The target was chicken prolyl 3-hydroxylase 1 (P3H1).

Target sequence: SHLVCRTAIDEKQEGRSDNSHEVHVDNCILNAEALVCVKEPPAYTFRDYSAILYLNGDFEGGAFYFTELDAKTQTAEVQPQCGRAVGFSSGSENPHGVKAVTKGQRCAIALWFTL

Starting antibody Fv, with heavy (HC) and light (LC) chains each numbered sequentially: VH: QVQLQQSGPRLVRPSQTLSLTCAISGDSVSSNRAAWSWIRQSPSRGLEWLGRTYYRSKWYNDYAVSVKSRITVNPDTSRNQFTLQLNSVTPEDTALYYCAREYPEYWAFDIWGQGTLVTVSS VL: QSALTQPASVSGSPGQSITISCTGTSSDVGGYKYVSWYQQHPDKAPKVLLYEVSYEPSGVSSRFSGSKSGNTASLTISGLQAEDQADYHCSSYTSSKTYVFGGGTKLTVL

Here is the predicted structure of the unmutated complex.
Amino acid sequence: SHLVCRTAIDEKQEGRSDNSHEVHVDNCILNAEALVCVKEPPAYTFRDYSAILYLNGDFEGGAFYFTELDAKTQTAEVQPQCGRAVGFSSGSENPHGVKAVTKGQRCAIALWFTL
Amino acid sequence: QVQLQQSGPRLVRPSQTLSLTCAISGDSVSSNRAAWSWIRQSPSRGLEWLGRTYYRSKWYNDYAVSVKSRITVNPDTSRNQFTLQLNSVTPEDTALYYCAREYPEYWAFDIWGQGTLVTVSS
Amino acid sequence: QSALTQPASVSGSPGQSITISCTGTSSDVGGYKYVSWYQQHPDKAPKVLLYEVSYEPSGVSSRFSGSKSGNTASLTISGLQAEDQADYHCSSYTSSKTYVFGGGTKLTVL
Repeated sequence: SHLVCRTAIDEKQEGRSDNSHEVHVDNCILNAEALVCVKEPPAYTFRDYSAILYLNGDFEGGAFYFTELDAKTQTAEVQPQCGRAVGFSSGSENPHGVKAVTKGQRCAIALWFTL
Repeated sequence: QVQLQQSGPRLVRPSQTLSLTCAISGDSVSSNRAAWSWIRQSPSRGLEWLGRTYYRSKWYNDYAVSVKSRITVNPDTSRNQFTLQLNSVTPEDTALYYCAREYPEYWAFDIWGQGTLVTVSS
Repeated sequence: QSALTQPASVSGSPGQSITISCTGTSSDVGGYKYVSWYQQHPDKAPKVLLYEVSYEPSGVSSRFSGSKSGNTASLTISGLQAEDQADYHCSSYTSSKTYVFGGGTKLTVL
């Protein structure tokens, strides 16, 4: 099992419309055109569960969202809020991304768990 | 701070084996979060990915089709390094060789070695 | 195997914006969001500028931005500066579990 923390995007992202993190799957290699996610090394196939913990909420944009395997059809969205956590299984059922941060700085911790 | 330091001979004769070493500091060659690649650069072909080694419960290799029959990339856990062997070289293998850390979180090469210019000639 | 297509050279004047294209196939650029861009100054190793099409690692100027449409990824450099004069390379992951690079683009700042 591994615990990984990451610091969110700084002010240089302000005013941008492109995603802060493109849609991906945490334990397999997503091909959105072929609608498959290949769970093979060197992908992090050992990730079984994922979580994101927001450290602040004083920014605009930056919503965490889920999609179908096409990486386009949004199925759910979670608005950032200081102390809010999003937990999900790491597999192909949960493609996800982070929308553009249009103002301010987004800070979050990512966690991965192996059973 | 992760750093990659390359070493190896800079002149190799045709038909011999090109061997290069990449020493890793600040990370482990057996990290389950990284993969370790060799990339070469020449004026005629630009950057060319050659292959990689990585540890995920066991050791794996992936190689570019163009060199697959001649290439071996091996880890050395005791020295925390990895090596490139390219057999049966020709002058077409003359290039600037880089080792690089592949970060599969983003599927990109975030740390590069300093480069080793290898000339294949008689 | 398959190389990505980049223009051999582009040029611009200080303060202008320029765009460098990187065209592949559905088996690489089109199928994956794992496109990365590298800046290479003379006699230096390449340095990652962007990965996942548009993400900027810490220490990279916000003047670099990326996008992708279909089989083509693009790097845009705004507010062109003298130190941007360099070679630029794109890379993509492929369905064969390998990487391919573009041929490189020499940017001249006039």

All structures and outcomes here came from computation, and none was measured in a laboratory.

The first design changed LC Gly31 to Thr, Lys33 to Asn and Ser58 to Lys. Gly31 had shared a backbone hydrogen bond with target Ala32, Lys33 had formed a salt bridge with target Glu22, and Ser58 had no lasting contact. The combination was predicted to stabilize the complex and became the parent sequence. Asn33 still lay against Glu22, Thr31 lost the backbone bond, and Lys58 stayed free. New contacts nearby, including LC Tyr34 against target Ile29, may have outweighed the losses.

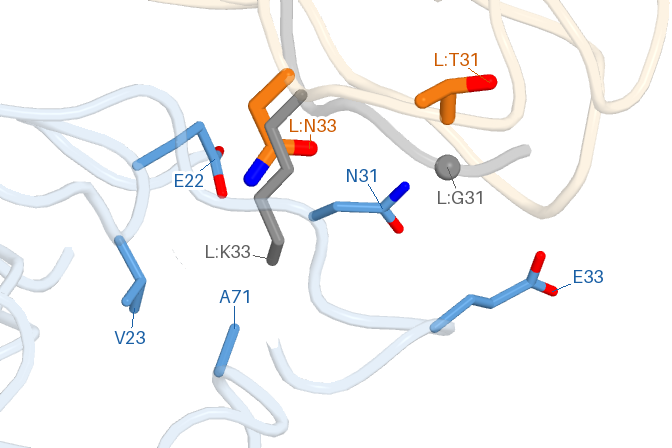
LC Lys33 to Asn and Gly31 to Thr near target Glu22, Val23 and Asn31, with old side chains gray, new ones orange and target residues blue. Throughout, dashed lines are the polar contacts of just the one model drawn; the text follows the consensus of the predictions, so the two can differ.

Next came HC Tyr54 to Phe and Trp107 to Leu, with LC Glu56 to Trp and Lys97 to Asn. On the target, Tyr54 had touched Pro41 and Pro42, Trp107 had spanned Ile29, Pro42 and Ala43, Glu56 had paired with Arg16, and Lys97 had met Glu40. By the model, this design was far less likely to bind, and it was dropped. Phe54 kept both prolines, but Leu107 reached only Ile29, Asn97 lost contact, and Trp56 traded its salt bridge for packing against target Arg6 and Arg16. Reduced hydrophobic coverage and lost charge pairing were both plausible causes.

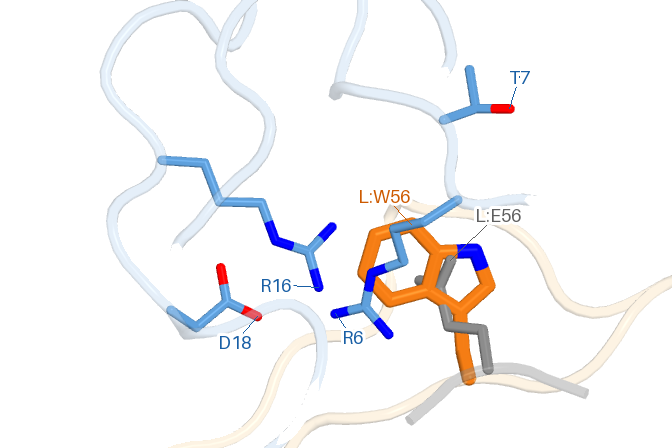
LC Glu56 to Trp beside target Arg6 and Arg16.

The third design combined HC Arg56 to Leu with LC Thr31 to Leu, Tyr32 to Val and Glu56 to Gln. Arg56 had rested on target Pro41 and Pro42, bonding to the latter's backbone. Thr31 had grazed target Leu30 to Ala32, Tyr32 had covered target Ile29 to Asn31, and Glu56 had paired with target Arg16. A large destabilization was predicted, so the parent sequence stood. The antibody could not be placed reliably, leaving no contacts to explain the result.

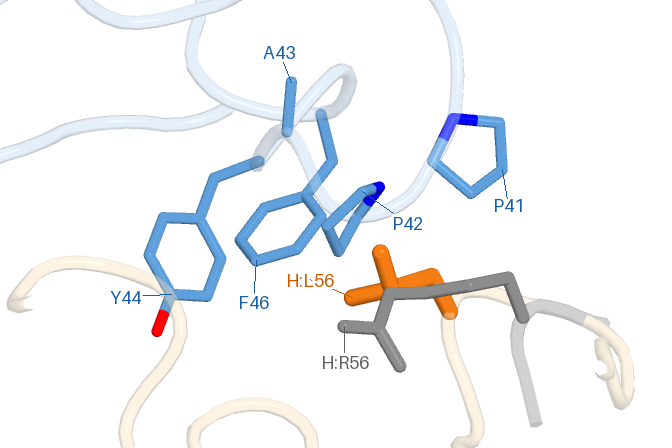
HC Arg56 to Leu with target Pro41, Pro42 and Tyr44.

In the fourth design, LC Thr31 to Gly and Lys58 to Ser restored starting residues, alongside LC Ser91 to Thr and Lys97 to Arg. Thr31 had only brushed the target, Lys97 had leaned on target Glu40, and the other two had no steady contact. The model rated this slightly more likely to bind, and it became the parent sequence. Gly31 regained its bond to target Ala32, while Arg97 formed a salt bridge with Glu40 and bonded to the backbone of target Pro41. Either could have helped, glycine perhaps by letting its loop approach closely.

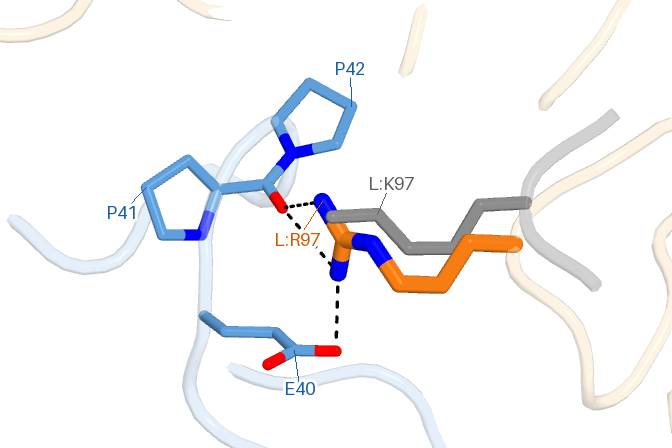
LC Lys97 to Arg near target Glu40 and Pro41.

LC Ser54 to Tyr was then tested alone. The serine had touched target Asp18 and bonded to the backbone of target Asn19. The mutation was predicted to destabilize the complex and was discarded. Tyr54 lay against target His2 and Val4 instead, and LC Glu56 lost its salt bridge with target Arg16. The ring was probably too bulky for this polar site and shifted the loop.

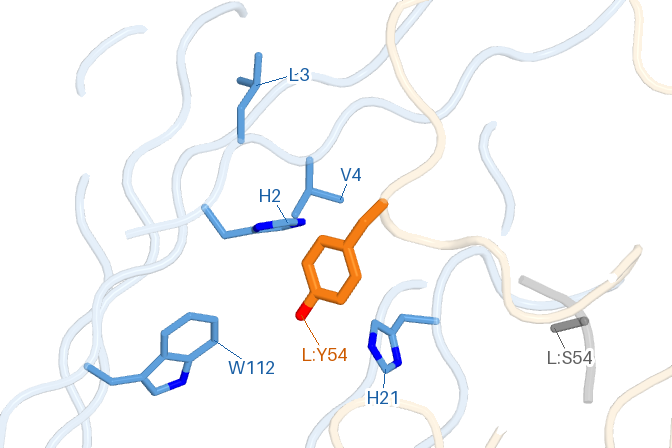
LC Ser54 to Tyr near target His2 and Val4, with the old binder laid onto the new pose.

The sixth design paired HC Tyr103 to Trp with LC Arg97 to Lys. Tyr103 had skimmed target Tyr44, and Arg97 had held target Glu40 and Pro41. Predicted stability was about the same, and the parent sequence stayed. Trp103 remained peripheral, and Lys97 kept the salt bridge, suggesting that arginine's extra backbone bond mattered little.

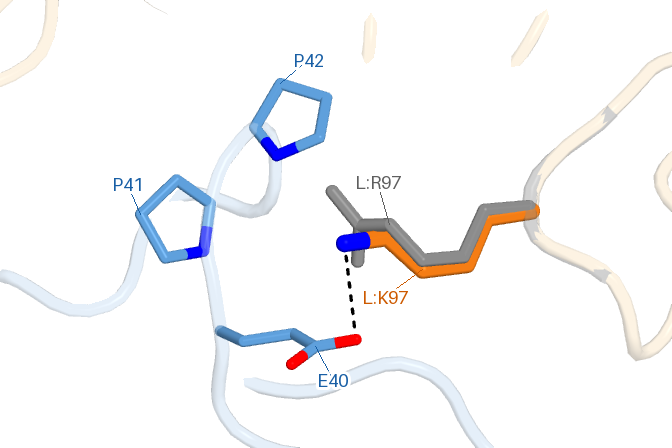
LC Arg97 to Lys beside target Glu40 and Pro41.

HC Arg33 to Asp followed, with HC Tyr103 to Trp and LC Thr91 to Ser. Arg33 had bonded through its backbone to target Tyr44 while sitting near the like-charged target Arg47. Tyr103 had grazed Tyr44, and Thr91 had no partner. The design was about as likely to bind, by the model, and was not kept. Asp33 preserved the backbone bond, and any relief from repulsion may have been offset by LC Glu56 losing its bridge to target Arg16.

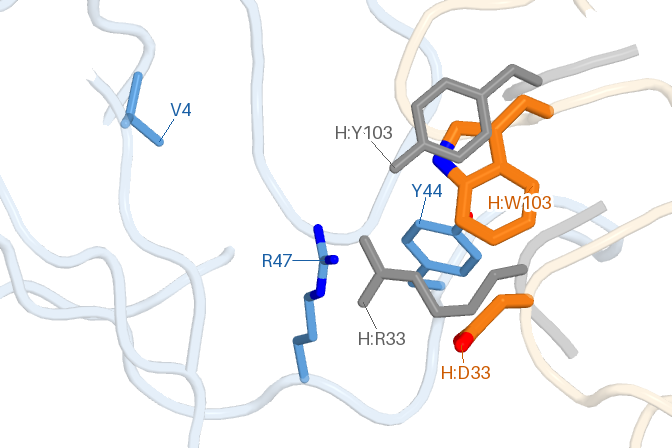
HC Arg33 to Asp and Tyr103 to Trp near target Tyr44 and Arg47.

The eighth design isolated HC Tyr103 to Trp, at the fringe of target Tyr44. No real change in stability was predicted, so the tyrosine stayed. The larger ring still scarcely reached Tyr44 and presumably buried little extra surface.

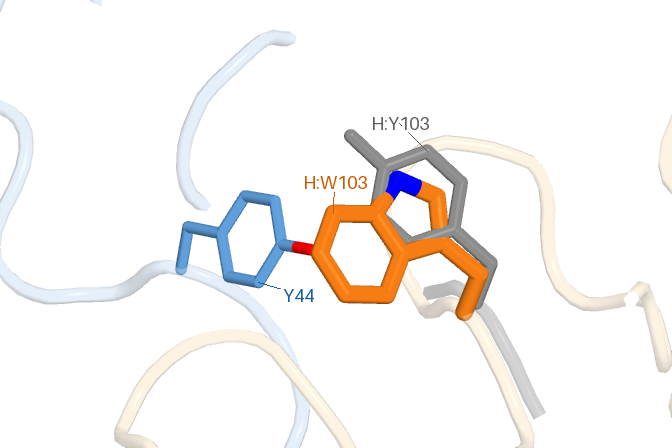
HC Tyr103 to Trp next to target Tyr44.

HC Ala34 to Tyr was then combined with LC Arg97 to Lys. Ala34 had no lasting target contact, whereas Arg97 had engaged target Glu40 and Pro41. The pair was predicted to stabilize the complex and was carried forward as the parent sequence. Lys97 kept the salt bridge, LC Glu52 gained a hydrogen bond to target His24, and HC Arg33 no longer sat close to target Arg47. Tyr34 itself made no steady contact. Since Lys97 had seemed neutral earlier, an indirect effect of Tyr34 on loop shape was plausible, though it was never tested alone.

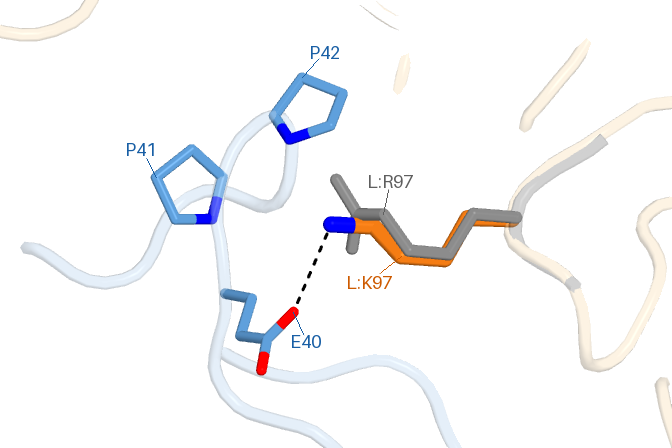
LC Arg97 to Lys with target Glu40, Pro41 and Pro42.

The tenth design applied HC Tyr103 to Trp and LC Thr91 to Ser to this parent sequence. Tyr103 had brushed target His2 and Tyr44, and Thr91 had no contact. The modelled likelihood of binding hardly moved, and neither mutation was adopted. Trp103 only grazed Tyr44 and Ser91 touched nothing on the target, which probably explained the indifference.

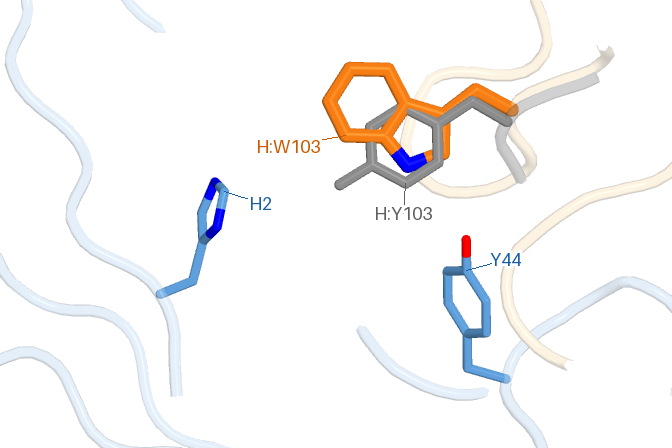
HC Tyr103 to Trp near target His2 and Tyr44.

The next design repeated HC Tyr103 to Trp and LC Thr91 to Ser, adding HC Arg33 to Asp. Arg33 had held target Tyr44 through its backbone alone. Predicted stability was essentially level, and the parent sequence remained. Asp33 made the same bond, which apparently did not depend on side-chain charge.

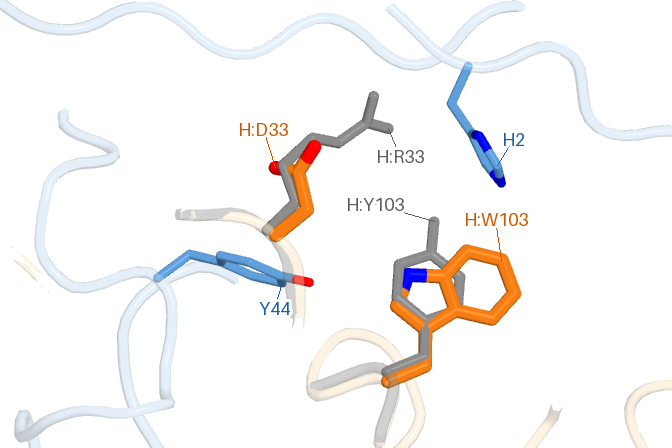
HC Arg33 to Asp and Tyr103 to Trp beside target His2 and Tyr44.

The twelfth design changed HC Arg56 to Val and Tyr106 to Thr. Arg56 had covered target Pro41 and Pro42 and bonded to the Pro42 backbone, while Tyr106 had hydrogen-bonded to target His2. The model found it less likely to bind, and it was set aside. Val56 touched only Pro41, Thr106 lost contact, and HC Glu105 lost its backbone bond to target Tyr44. The shorter side chains probably lacked reach, though their effects could not be separated.

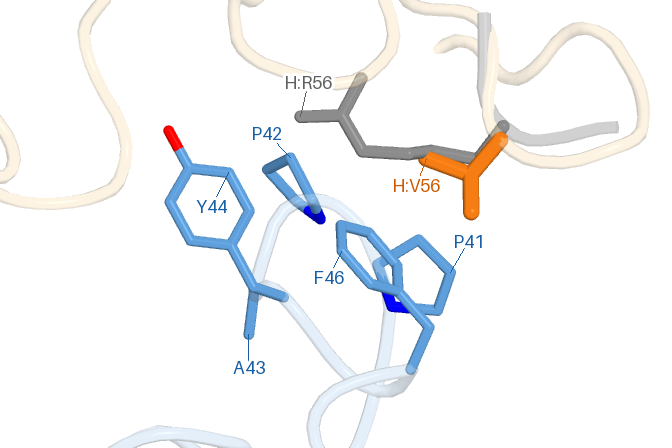
HC Arg56 to Val near target Pro41 and Pro42.

LC Gly30 to Asn altered a residue that had lightly touched target Glu33. The prediction was about neutral, and glycine was retained. Asn30 lay against Glu33 and hydrogen-bonded to it, but losses elsewhere, including the bond from LC Glu52 to target His24, may have cancelled the gain.

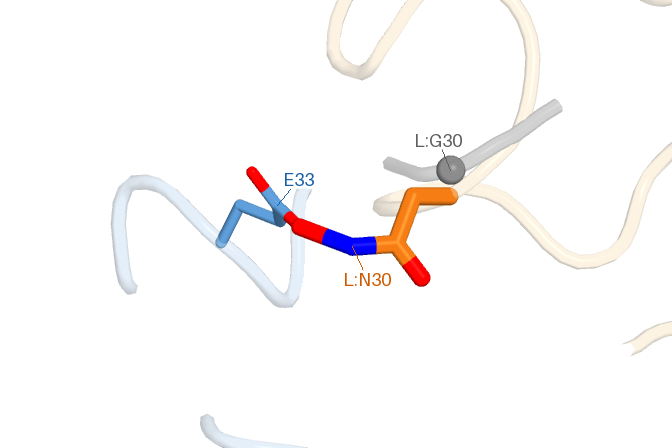
LC Gly30 to Asn beside target Glu33.

Another design joined HC Arg33 to Tyr with HC Tyr103 to Trp and LC Thr91 to Ser. Arg33 had made its backbone bond to target Tyr44, Tyr103 had skimmed target His2 and Tyr44, and Thr91 had no contact. The complex was predicted to be about as stable as before, and the mutations were not kept. Tyr33 retained the bond and added packing against target Tyr44 and Phe46, perhaps balanced by HC Tyr106 losing its bond to His2.

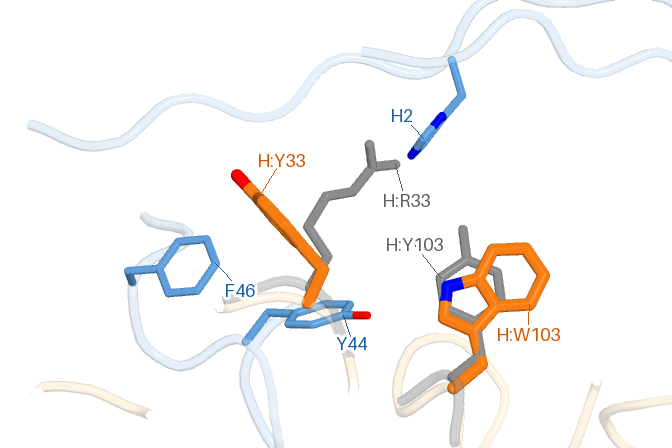
HC Arg33 to Tyr and Tyr103 to Trp near target His2, Tyr44 and Phe46.

The best overall was the ninth design, which differed from the start by HC Ala34 to Tyr, LC Lys33 to Asn and LC Ser91 to Thr. By the model, it was far more likely to bind than the starting antibody, and its interface was predicted with moderate confidence.

Final sequence: VH: QVQLQQSGPRLVRPSQTLSLTCAISGDSVSSNRYAWSWIRQSPSRGLEWLGRTYYRSKWYNDYAVSVKSRITVNPDTSRNQFTLQLNSVTPEDTALYYCAREYPEYWAFDIWGQGTLVTVSS VL: QSALTQPASVSGSPGQSITISCTGTSSDVGGYNYVSWYQQHPDKAPKVLLYEVSYEPSGVSSRFSGSKSGNTASLTISGLQAEDQADYHCTSYTSSKTYVFGGGTKLTVL

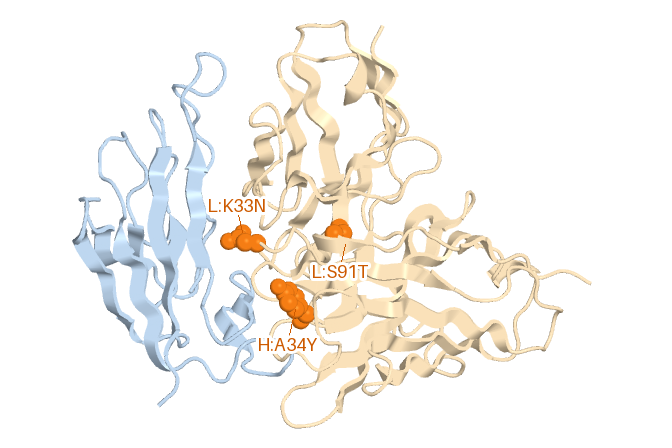
The whole final complex, with the target pale blue, the binder pale orange and side chains that differ from the start as orange spheres.

For this target, the predictions favored large side chains over its Ile29 and its loop from Pro41 to Tyr44. These were aromatics at HC Tyr54, HC Trp107 and LC Tyr32, plus the long hydrogen-bond donor HC Arg56. Around them, the favored designs matched charges, with HC Glu105 facing target Arg47, LC Glu56 facing target Arg6 and Arg16, and Lys or Arg at LC 97 facing target Glu40. The best design also had small residues at LC 31 and 54, Asn at LC 33 and Tyr at HC 34, although only LC 54 among these was tested alone.

The mutations tried at HC 33, HC 103, LC 30 and LC 91 showed little predicted effect of their own. The predictions argued against a bulky ring at LC 54 and, on the evidence of combined mutations, against shortening HC Arg56, HC Trp107 or LC Tyr32 or removing the charge of LC Glu56.